Scientist: The target is a phage protein from unclassified Candidatus Gracilibacteria, possibly just one domain of it: MKEAELYTNYLSKLEEALVQENMDNIDYIVETLYTSGLSENDMDKIDDILHEATLFLEFGEEEYKETALDLITDFKN

The starting nanobody, numbered sequentially along its chain, is: QVQLQESGGGLVQAGGSLKLSCTASGLTFRRYEMGWFRQIARKKREFVASIGGYTGSTNYLDSVKGRFIISRDDAKNTLYLQMNSLKPEDTAVYYCAAGLYYRGITNEEDYAYWGQGTQVTVSS

The predicted pose of the binder on its target:
């Protein structure tokens, strides 16, 4: 239950929030995933996505958003 | 602009205690891993302790584990280092540092922002 359903749903919501530049929702999802108690293996799969999203939250540069979206796309494939 | 300001350094007898503080401005504090480093003379700065943004996970240099306690107060944008059972070997300039959170950073290259340092001198 925890692996595919938990963070796959949150990553899809993160993708939507990034496209919309909904900063409050990006912030909520990033914090939720960091604090959700995922295993080291599961965190290894998504930590680059979360880091780029956090860079976008902090600095607002379009490159961080686009990199986060590309990484989410790569994860889904 | 990001600023980190240390305070609380000083001279203390071996076996004594000291608490360092670091106030941060110009950043969203909870997104940052905060760390303490120390430096003797012109040597590389040595990692002492860190505390994660979001999770509050801590890391310690082995030689300070059990004697030093890192903590943070996100409401005050303030990082702390409680130093107990101090030894002459702990004598150094102590630096506050901040790096955007990315699971357990301990290398100084991962920290983008630095304070100016506060001297801690432990006499025998």

All structures and outcomes here come from computed predictions, with no measured affinities behind them.

The first round puts histidine in place of the binder's Tyr54, a CDR2 residue that rests against the target's Glu31 and Tyr34. What happens?

Colleague: The design ranks lower, and the model cannot place it reliably on the target. Histidine's smaller, more polar ring may cover that helical surface less well. We keep the starting design.

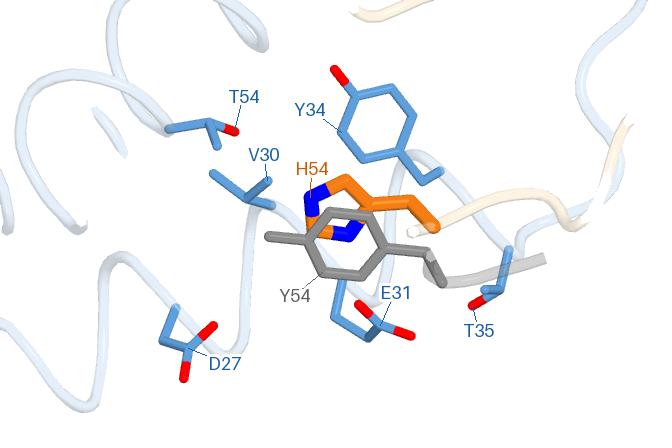
Histidine in place of Tyr54 near the target's Glu31 and Tyr34, with the old side chain gray, the new one orange and target residues blue. These views use one predicted model apiece and draw its polar contacts as dashes; the text counts only contacts that most of the models share.

Scientist: In CDR1, Tyr32 lies against the target's Glu58 and hydrogen bonds to it. What about asparagine in place of Tyr32?

Colleague: That swap is computed to be unfavorable, with no dependable pose. Asparagine can form hydrogen bonds, but it probably lacks the reach and flat face that tyrosine offers Glu58.

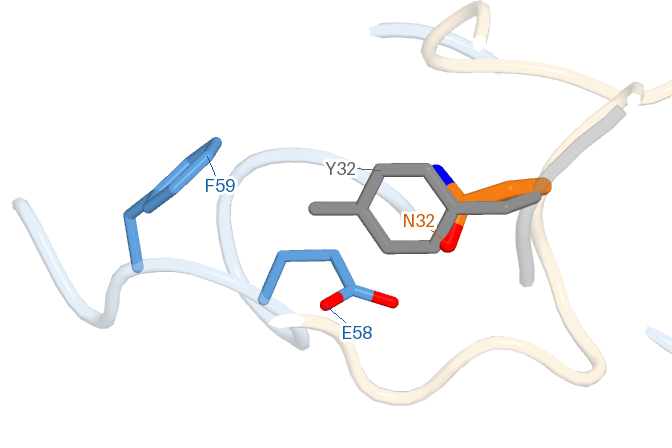
Asparagine in place of Tyr32, with the target's Glu58 and Phe59.

Scientist: Tyr101 in CDR3 touches the target's Tyr34, and its backbone hydrogen bonds to His51. Suppose we put phenylalanine in place of Tyr101?

Colleague: The design is less likely to bind, by the model, and its placement becomes uncertain. The old contacts don't explain this, since phenylalanine keeps both the ring and the backbone.

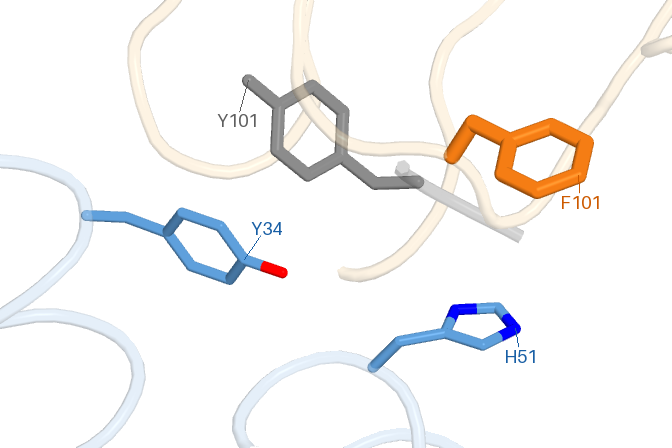
Phenylalanine in place of Tyr101, with the target's Tyr34 and His51.

Scientist: This round combines alanine in place of Thr28, isoleucine in place of Arg31, phenylalanine in place of Tyr54 and tryptophan in place of Tyr101. In CDR1, Thr28 hydrogen bonds to the target's Glu58, while Arg31 forms salt bridges with Asp27 and Glu58, lies against Thr54 and Leu57, and bonds to Leu57's backbone. Both tyrosines touch the target's Tyr34. How does it fare?

Colleague: The modelled interface deteriorates, leaving no trustworthy pose. Several polar groups disappear together, which may matter on this acidic surface, but no single swap can be blamed.

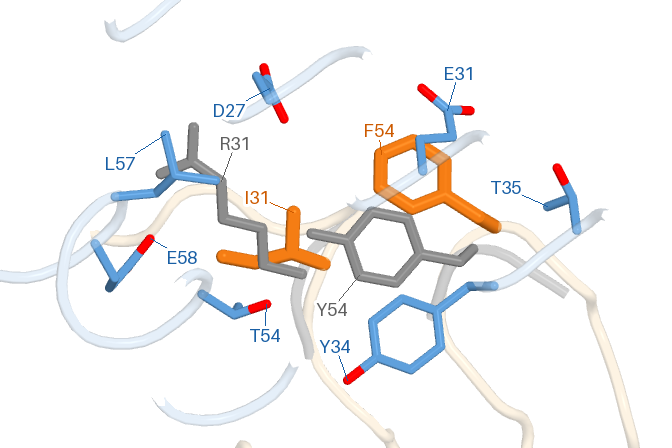
Phenylalanine in place of Tyr54 and isoleucine in place of Arg31, laid onto the earlier pose near the target's Asp27, Tyr34 and Glu58.

Scientist: Thr28 bonds to the target's Glu58 through both backbone and side chain. What does histidine in place of Thr28 do?

Colleague: The ranking hardly moves. Histidine still hydrogen bonds to Glu58, though the backbone bond goes, as does the salt bridge from the binder's Arg30 to the target's Asp27. Another hydrogen bond donor seems acceptable here, but threonine stays.

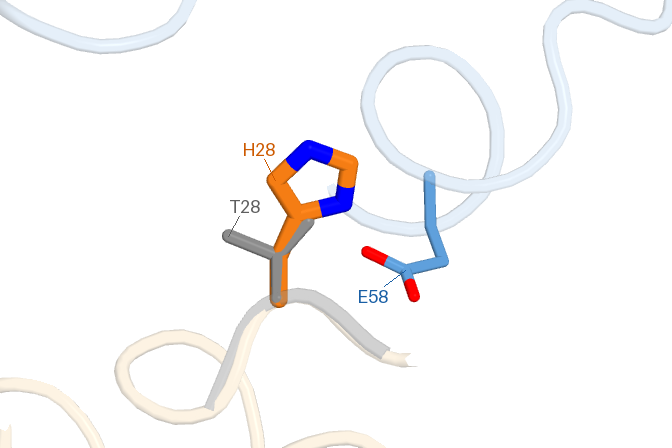
Histidine in place of Thr28, with the target's Glu58.

Scientist: Arg30, also in CDR1, makes salt bridges with the target's Asp27 and Glu31. And with tyrosine in place of Arg30?

Colleague: The design is about as likely to bind, by the model. Tyrosine trades those bridges for a hydrogen bond to Asp27, suggesting that positive charge is optional here. The swap isn't carried forward.

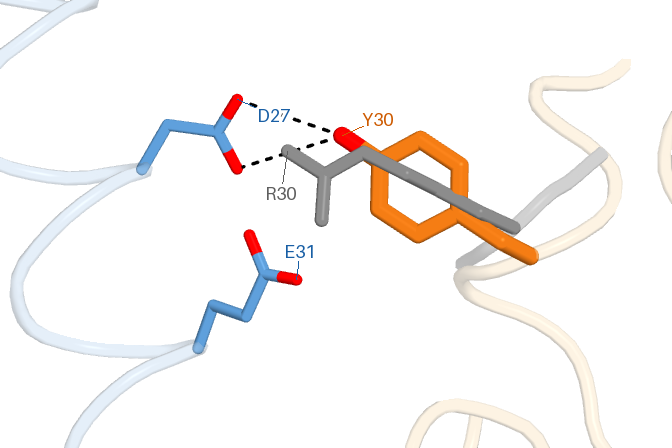
Tyrosine in place of Arg30, with the target's Asp27 and Glu31.

Scientist: Now take leucine in place of Tyr54, histidine in place of Tyr101, tryptophan in place of Tyr102 and tyrosine in place of Arg103. Tyr54 and Tyr101 flank the target's Tyr34. In CDR3, Tyr102 touches the target's Asp47 and His51 and bonds to Asp48, while Arg103 pairs with Glu40, Asp44 and Asp47 and rests on Met43. What is predicted?

Colleague: Together they are computed to be unfavorable, and no convincing complex emerges. Losing the positive charge beside that acidic cluster is a plausible cause, though this round cannot separate the swaps.

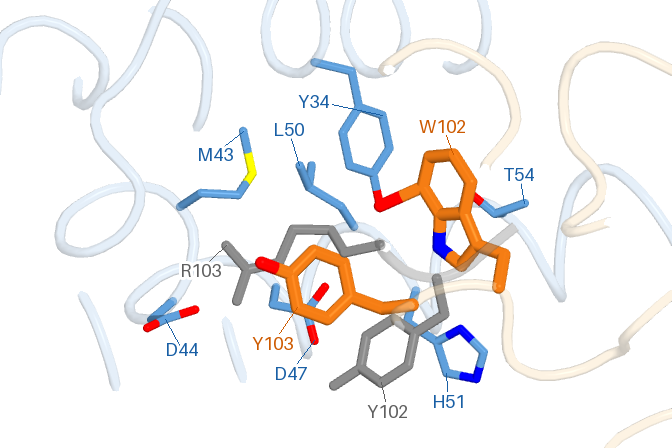
Tyrosine in place of Arg103 and tryptophan in place of Tyr102, near the target's Met43, Asp44, Asp47 and His51.

Scientist: How about asparagine in place of Tyr54, the binder's ring against the target's Glu31 and Tyr34?

Colleague: It ranks lower, without a reliable pose. Histidine and asparagine are both smaller and more polar than tyrosine, so I infer that this patch prefers a broad ring.

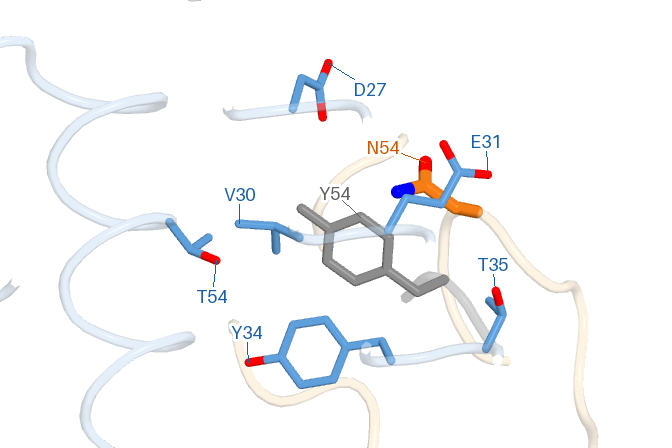
Asparagine in place of Tyr54, with the target's Val30, Glu31 and Tyr34.

Scientist: Tyr32 contacts and bonds to the target's negatively charged Glu58. What comes of arginine in place of Tyr32?

Colleague: The modelled interface deteriorates, and the binder has no settled position. A salt bridge is possible in principle, but a flexible charged chain apparently cannot reproduce the fit of the rigid ring.

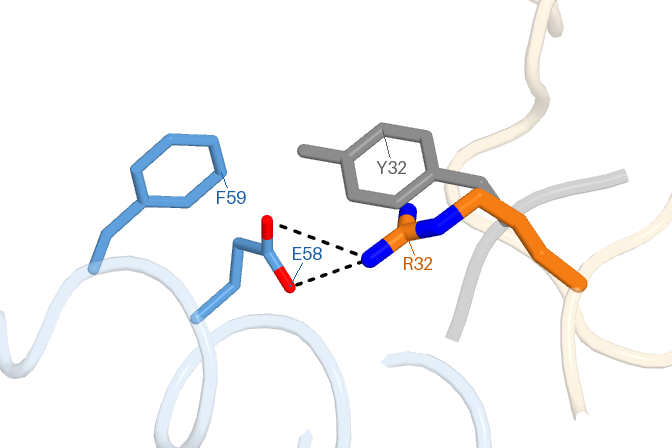
Arginine in place of Tyr32, with the target's Glu58 and Phe59.

Scientist: Next is asparagine in place of Arg103, which reaches the target's Glu40, Met43, Asp44 and Asp47. What does the model say?

Colleague: It makes binding less likely and offers no firm pose. Asparagine is short and neutral, so it probably can neither span those carboxylates nor balance their charge. That fits the earlier round with tyrosine here, which also removed the charge.

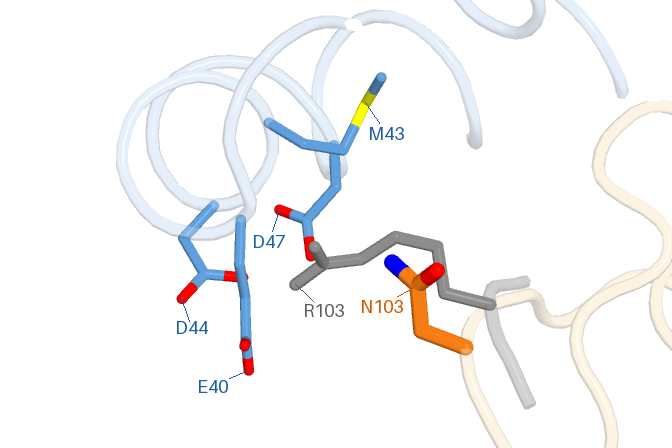
Asparagine in place of Arg103, with the target's Glu40, Met43, Asp44 and Asp47.

Scientist: Its neighbor Tyr102 lies on the target's Asp47 and His51 and bonds to Asp48. What about aspartate in place of Tyr102?

Colleague: The outcome is computed to be roughly neutral. Aspartate gives up those contacts and touches the target's Tyr34 instead. Perhaps the loop adjusts to keep like charges apart. The starting design remains the best design so far.

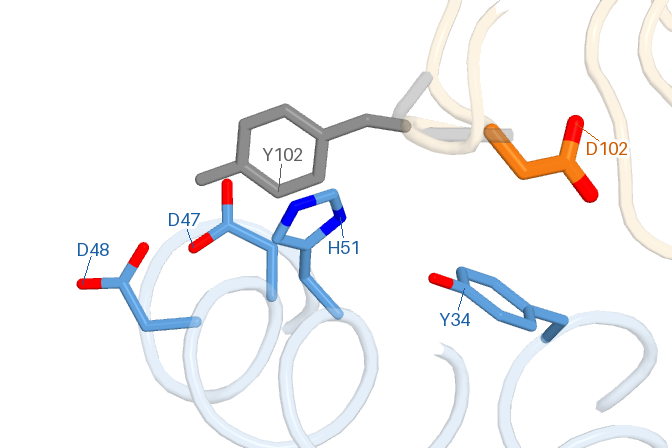
Aspartate in place of Tyr102, with the target's Tyr34, Asp47, Asp48 and His51.

Scientist: Tyr113, at the end of CDR3, only grazes the target's Phe59. Does phenylalanine in place of Tyr113 change things?

Colleague: It ranks about level, so we leave it behind. The new ring has no lasting target contact, and the binder's Arg103 loses its packing against the target's Asp47. Position 113 seems peripheral.

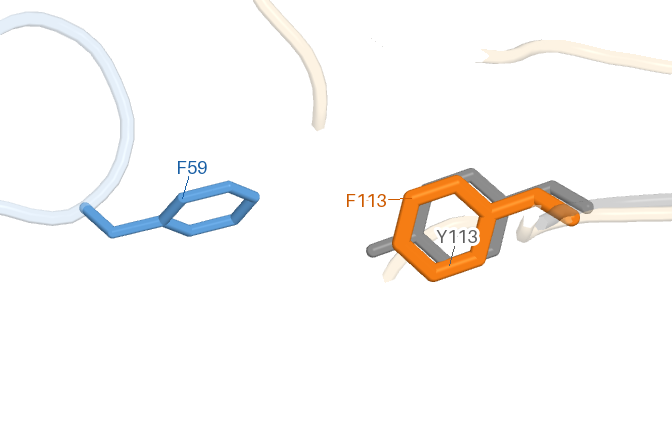
Phenylalanine in place of Tyr113, with the target's Phe59.

Scientist: And glutamate in place of Tyr32, where the binder's ring and hydroxyl meet the target's Glu58?

Colleague: This is computed to be unfavorable, with no credible pose. Like charges may repel, but since neutral asparagine and positive arginine also rank lower, losing tyrosine's shape is the likelier common cause.

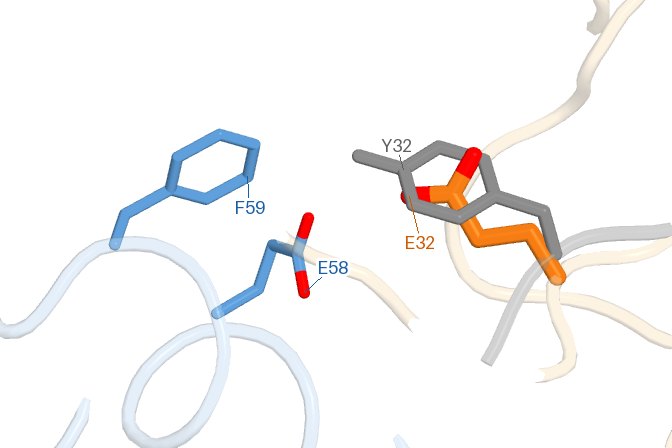
Glutamate in place of Tyr32, laid onto the earlier pose beside the target's Glu58 and Phe59.

Scientist: Arg31 bridges to the target's Asp27 and Glu58, touches Thr54 and Leu57, and bonds to Leu57's backbone. What happens with tyrosine in place of Arg31?

Colleague: The modelled interface improves greatly, making this the best design so far. Tyr31 hydrogen bonds to the target's Asp27 and packs against Asp27, Thr54, Leu57 and Glu58. Nearby, the binder's Tyr54 gains packing and a hydrogen bond with the target's Thr54, and the binder's Thr55 meets the target's Tyr34. A rigid ring with a polar tip probably fills this partly nonpolar site better than arginine, even without salt bridges.

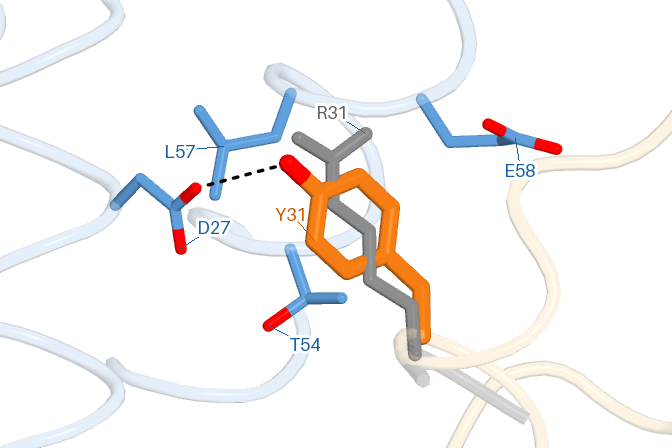
Tyrosine in place of Arg31, with the target's Asp27, Thr54, Leu57 and Glu58.

Scientist: In that design, Tyr102 touches the target's Asp47, Asp48 and His51 and bonds to Asp48. What about phenylalanine in place of Tyr102?

Colleague: It ranks lower than the best design so far and is set aside. Phenylalanine keeps only the His51 contact. Losing the hold on the aspartates may contribute, but aspartate at position 102 lost it too without an evident cost, so the explanation is incomplete.

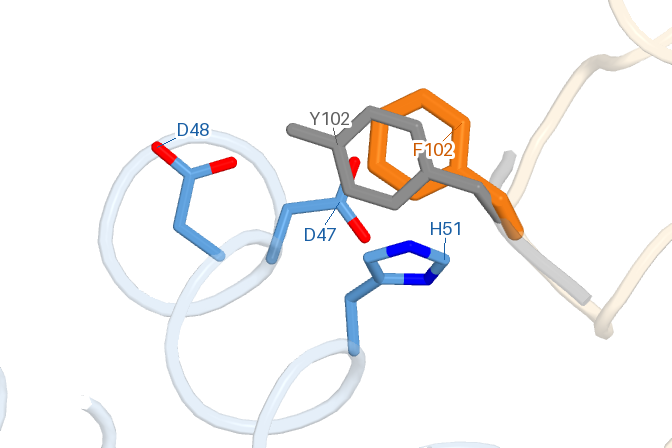
Phenylalanine in place of Tyr102, with the target's Asp47, Asp48 and His51.

Scientist: This round in CDR3 has isoleucine in place of Leu100, phenylalanine in place of Tyr102, serine in place of Asn107 and alanine in place of Asp110. Leu100 sits against the target's His51, Thr54, Leu55 and Glu58, and Tyr102 against Asp47, Asp48 and His51. The others have no persistent target contact. How does the set do?

Colleague: It is more likely to bind, by the model, and all the swaps carry forward. Ile100 keeps leucine's contacts and adds the target's Phe59, Phe102 touches Asp47 and His51, and Ser107 and Ala110 stay clear. Isoleucine's branching may suit that hydrophobic patch, and dropping a negative charge may help against an acidic target. Neither is tested separately. Phe102 ranked lower alone, so its companions either offset it or change its effect.

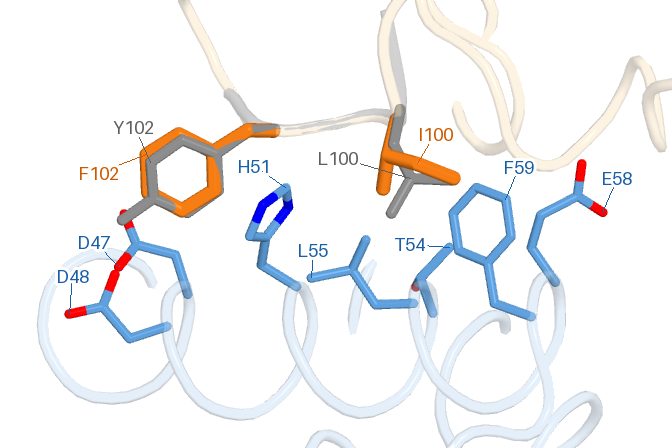
Isoleucine in place of Leu100 and phenylalanine in place of Tyr102, with the target's Asp47, His51, Leu55 and Phe59.

Scientist: Gly99, at the base of CDR3, makes no sustained contact with the target. What does methionine in place of Gly99 do?

Colleague: The swap is computed to be favorable and joins the best design so far. Methionine makes no steady contact either, and the binder's Arg103 loses its salt bridge to the target's Glu40, so contacts don't account for the gain. It may steady the loop from within.

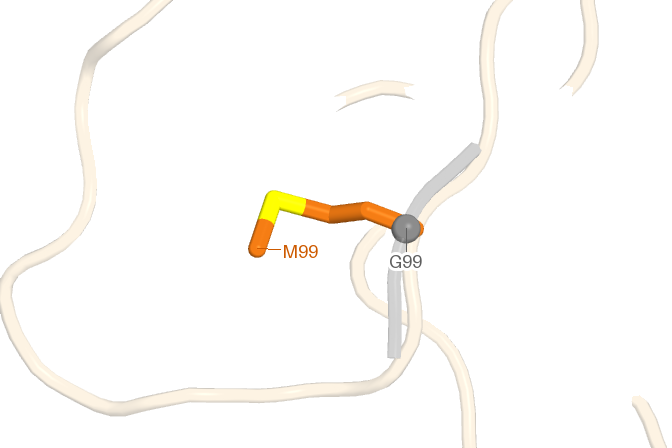
Methionine in place of Gly99, with no target residue close enough to be drawn.

Scientist: Tyr101 now just rests against the target's Tyr34. Suppose we put glycine in place of Tyr101?

Colleague: The ranking is essentially unchanged, and tyrosine stays. Glycine only brushes the target's His51, but the binder's Phe102 takes over Tyr34, and Arg103 gains contact with His51 and a salt bridge to Asp48. Meanwhile the binder's Tyr54 lets go of the target's Val30 and Thr54. Neighbors seem able to compensate in this design, although phenylalanine here ranked lower in the starting one.

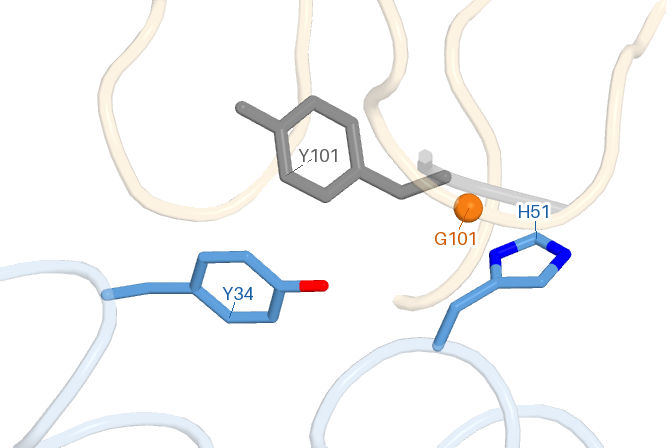
Glycine in place of Tyr101, with the target's Tyr34 and His51.

Scientist: Gly53 in CDR2 has no stable target contact. What about proline in place of Gly53?

Colleague: The design ranks higher, so proline is kept. It stays off the target, and the binder's adjacent Tyr54 loses its contacts with the target's Val30 and Thr54, including the hydrogen bond. That doesn't explain the gain, but proline restricts the backbone and may hold CDR2 in a suitable shape.

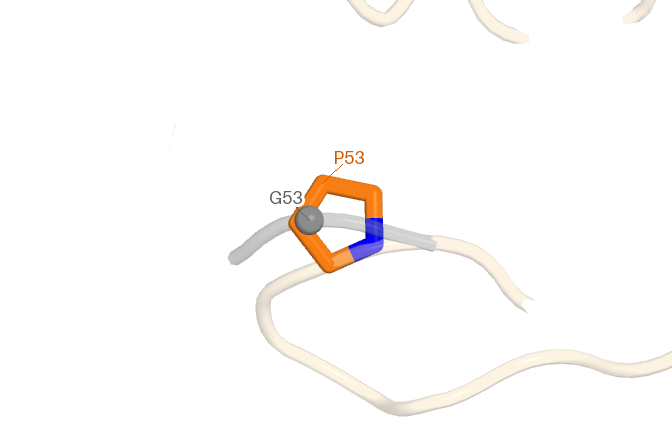
Proline in place of Gly53, with no target residue close enough to be drawn.

Scientist: Which design comes out best overall?

Colleague: That one, carrying Tyr31, Pro53, Met99, Ile100, Phe102, Ser107 and Ala110. It ranks far higher than the start, and its interface is predicted with confidence: QVQLQESGGGLVQAGGSLKLSCTASGLTFRYYEMGWFRQIARKKREFVASIGPYTGSTNYLDSVKGRFIISRDDAKNTLYLQMNSLKPEDTAVYYCAAMIYFRGITSEEAYAYWGQGTQVTVSS

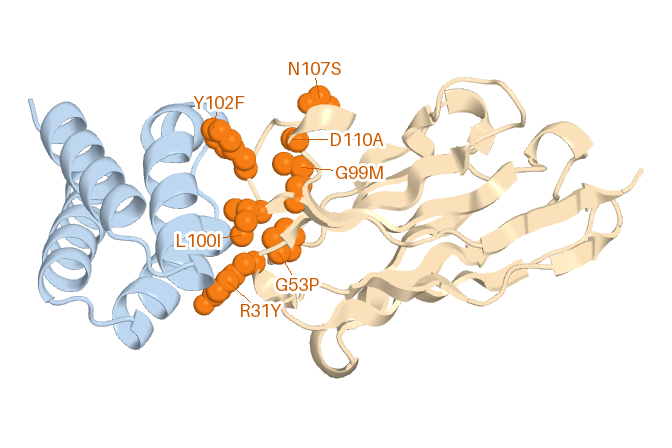
The whole final complex, with the target pale blue, the binder pale orange and side chains that differ from the start as orange spheres.

Scientist: So what does this target want from a binder?

Colleague: The predictions favor tyrosines along its acidic helices, with charge in selected places. Tyrosine at binder position 31 gives the standout gain, covering the target's Thr54 and Leu57 while bonding to Asp27. The binder's Tyr32 suits the target's Glu58, and its Tyr54 suits Glu31 and Tyr34. At position 103, the model favors a long, positive side chain facing the target's Asp44 and Asp47.

Position 100 carries a branched hydrophobic residue against the target's Leu55 and Phe59. Binder positions 28 and 30 accept other hydrogen bond donors, while the effects at 101 and 102 appear to depend on the surrounding design. Away from the contacts, the predictions favor proline at 53 and methionine at 99 over glycine, possibly because they firm up the loops.

They argue against smaller polar residues at 54, polar or charged substitutes for the ring at 32, a short neutral residue at 103, and removing only the hydroxyl at 101 or 102.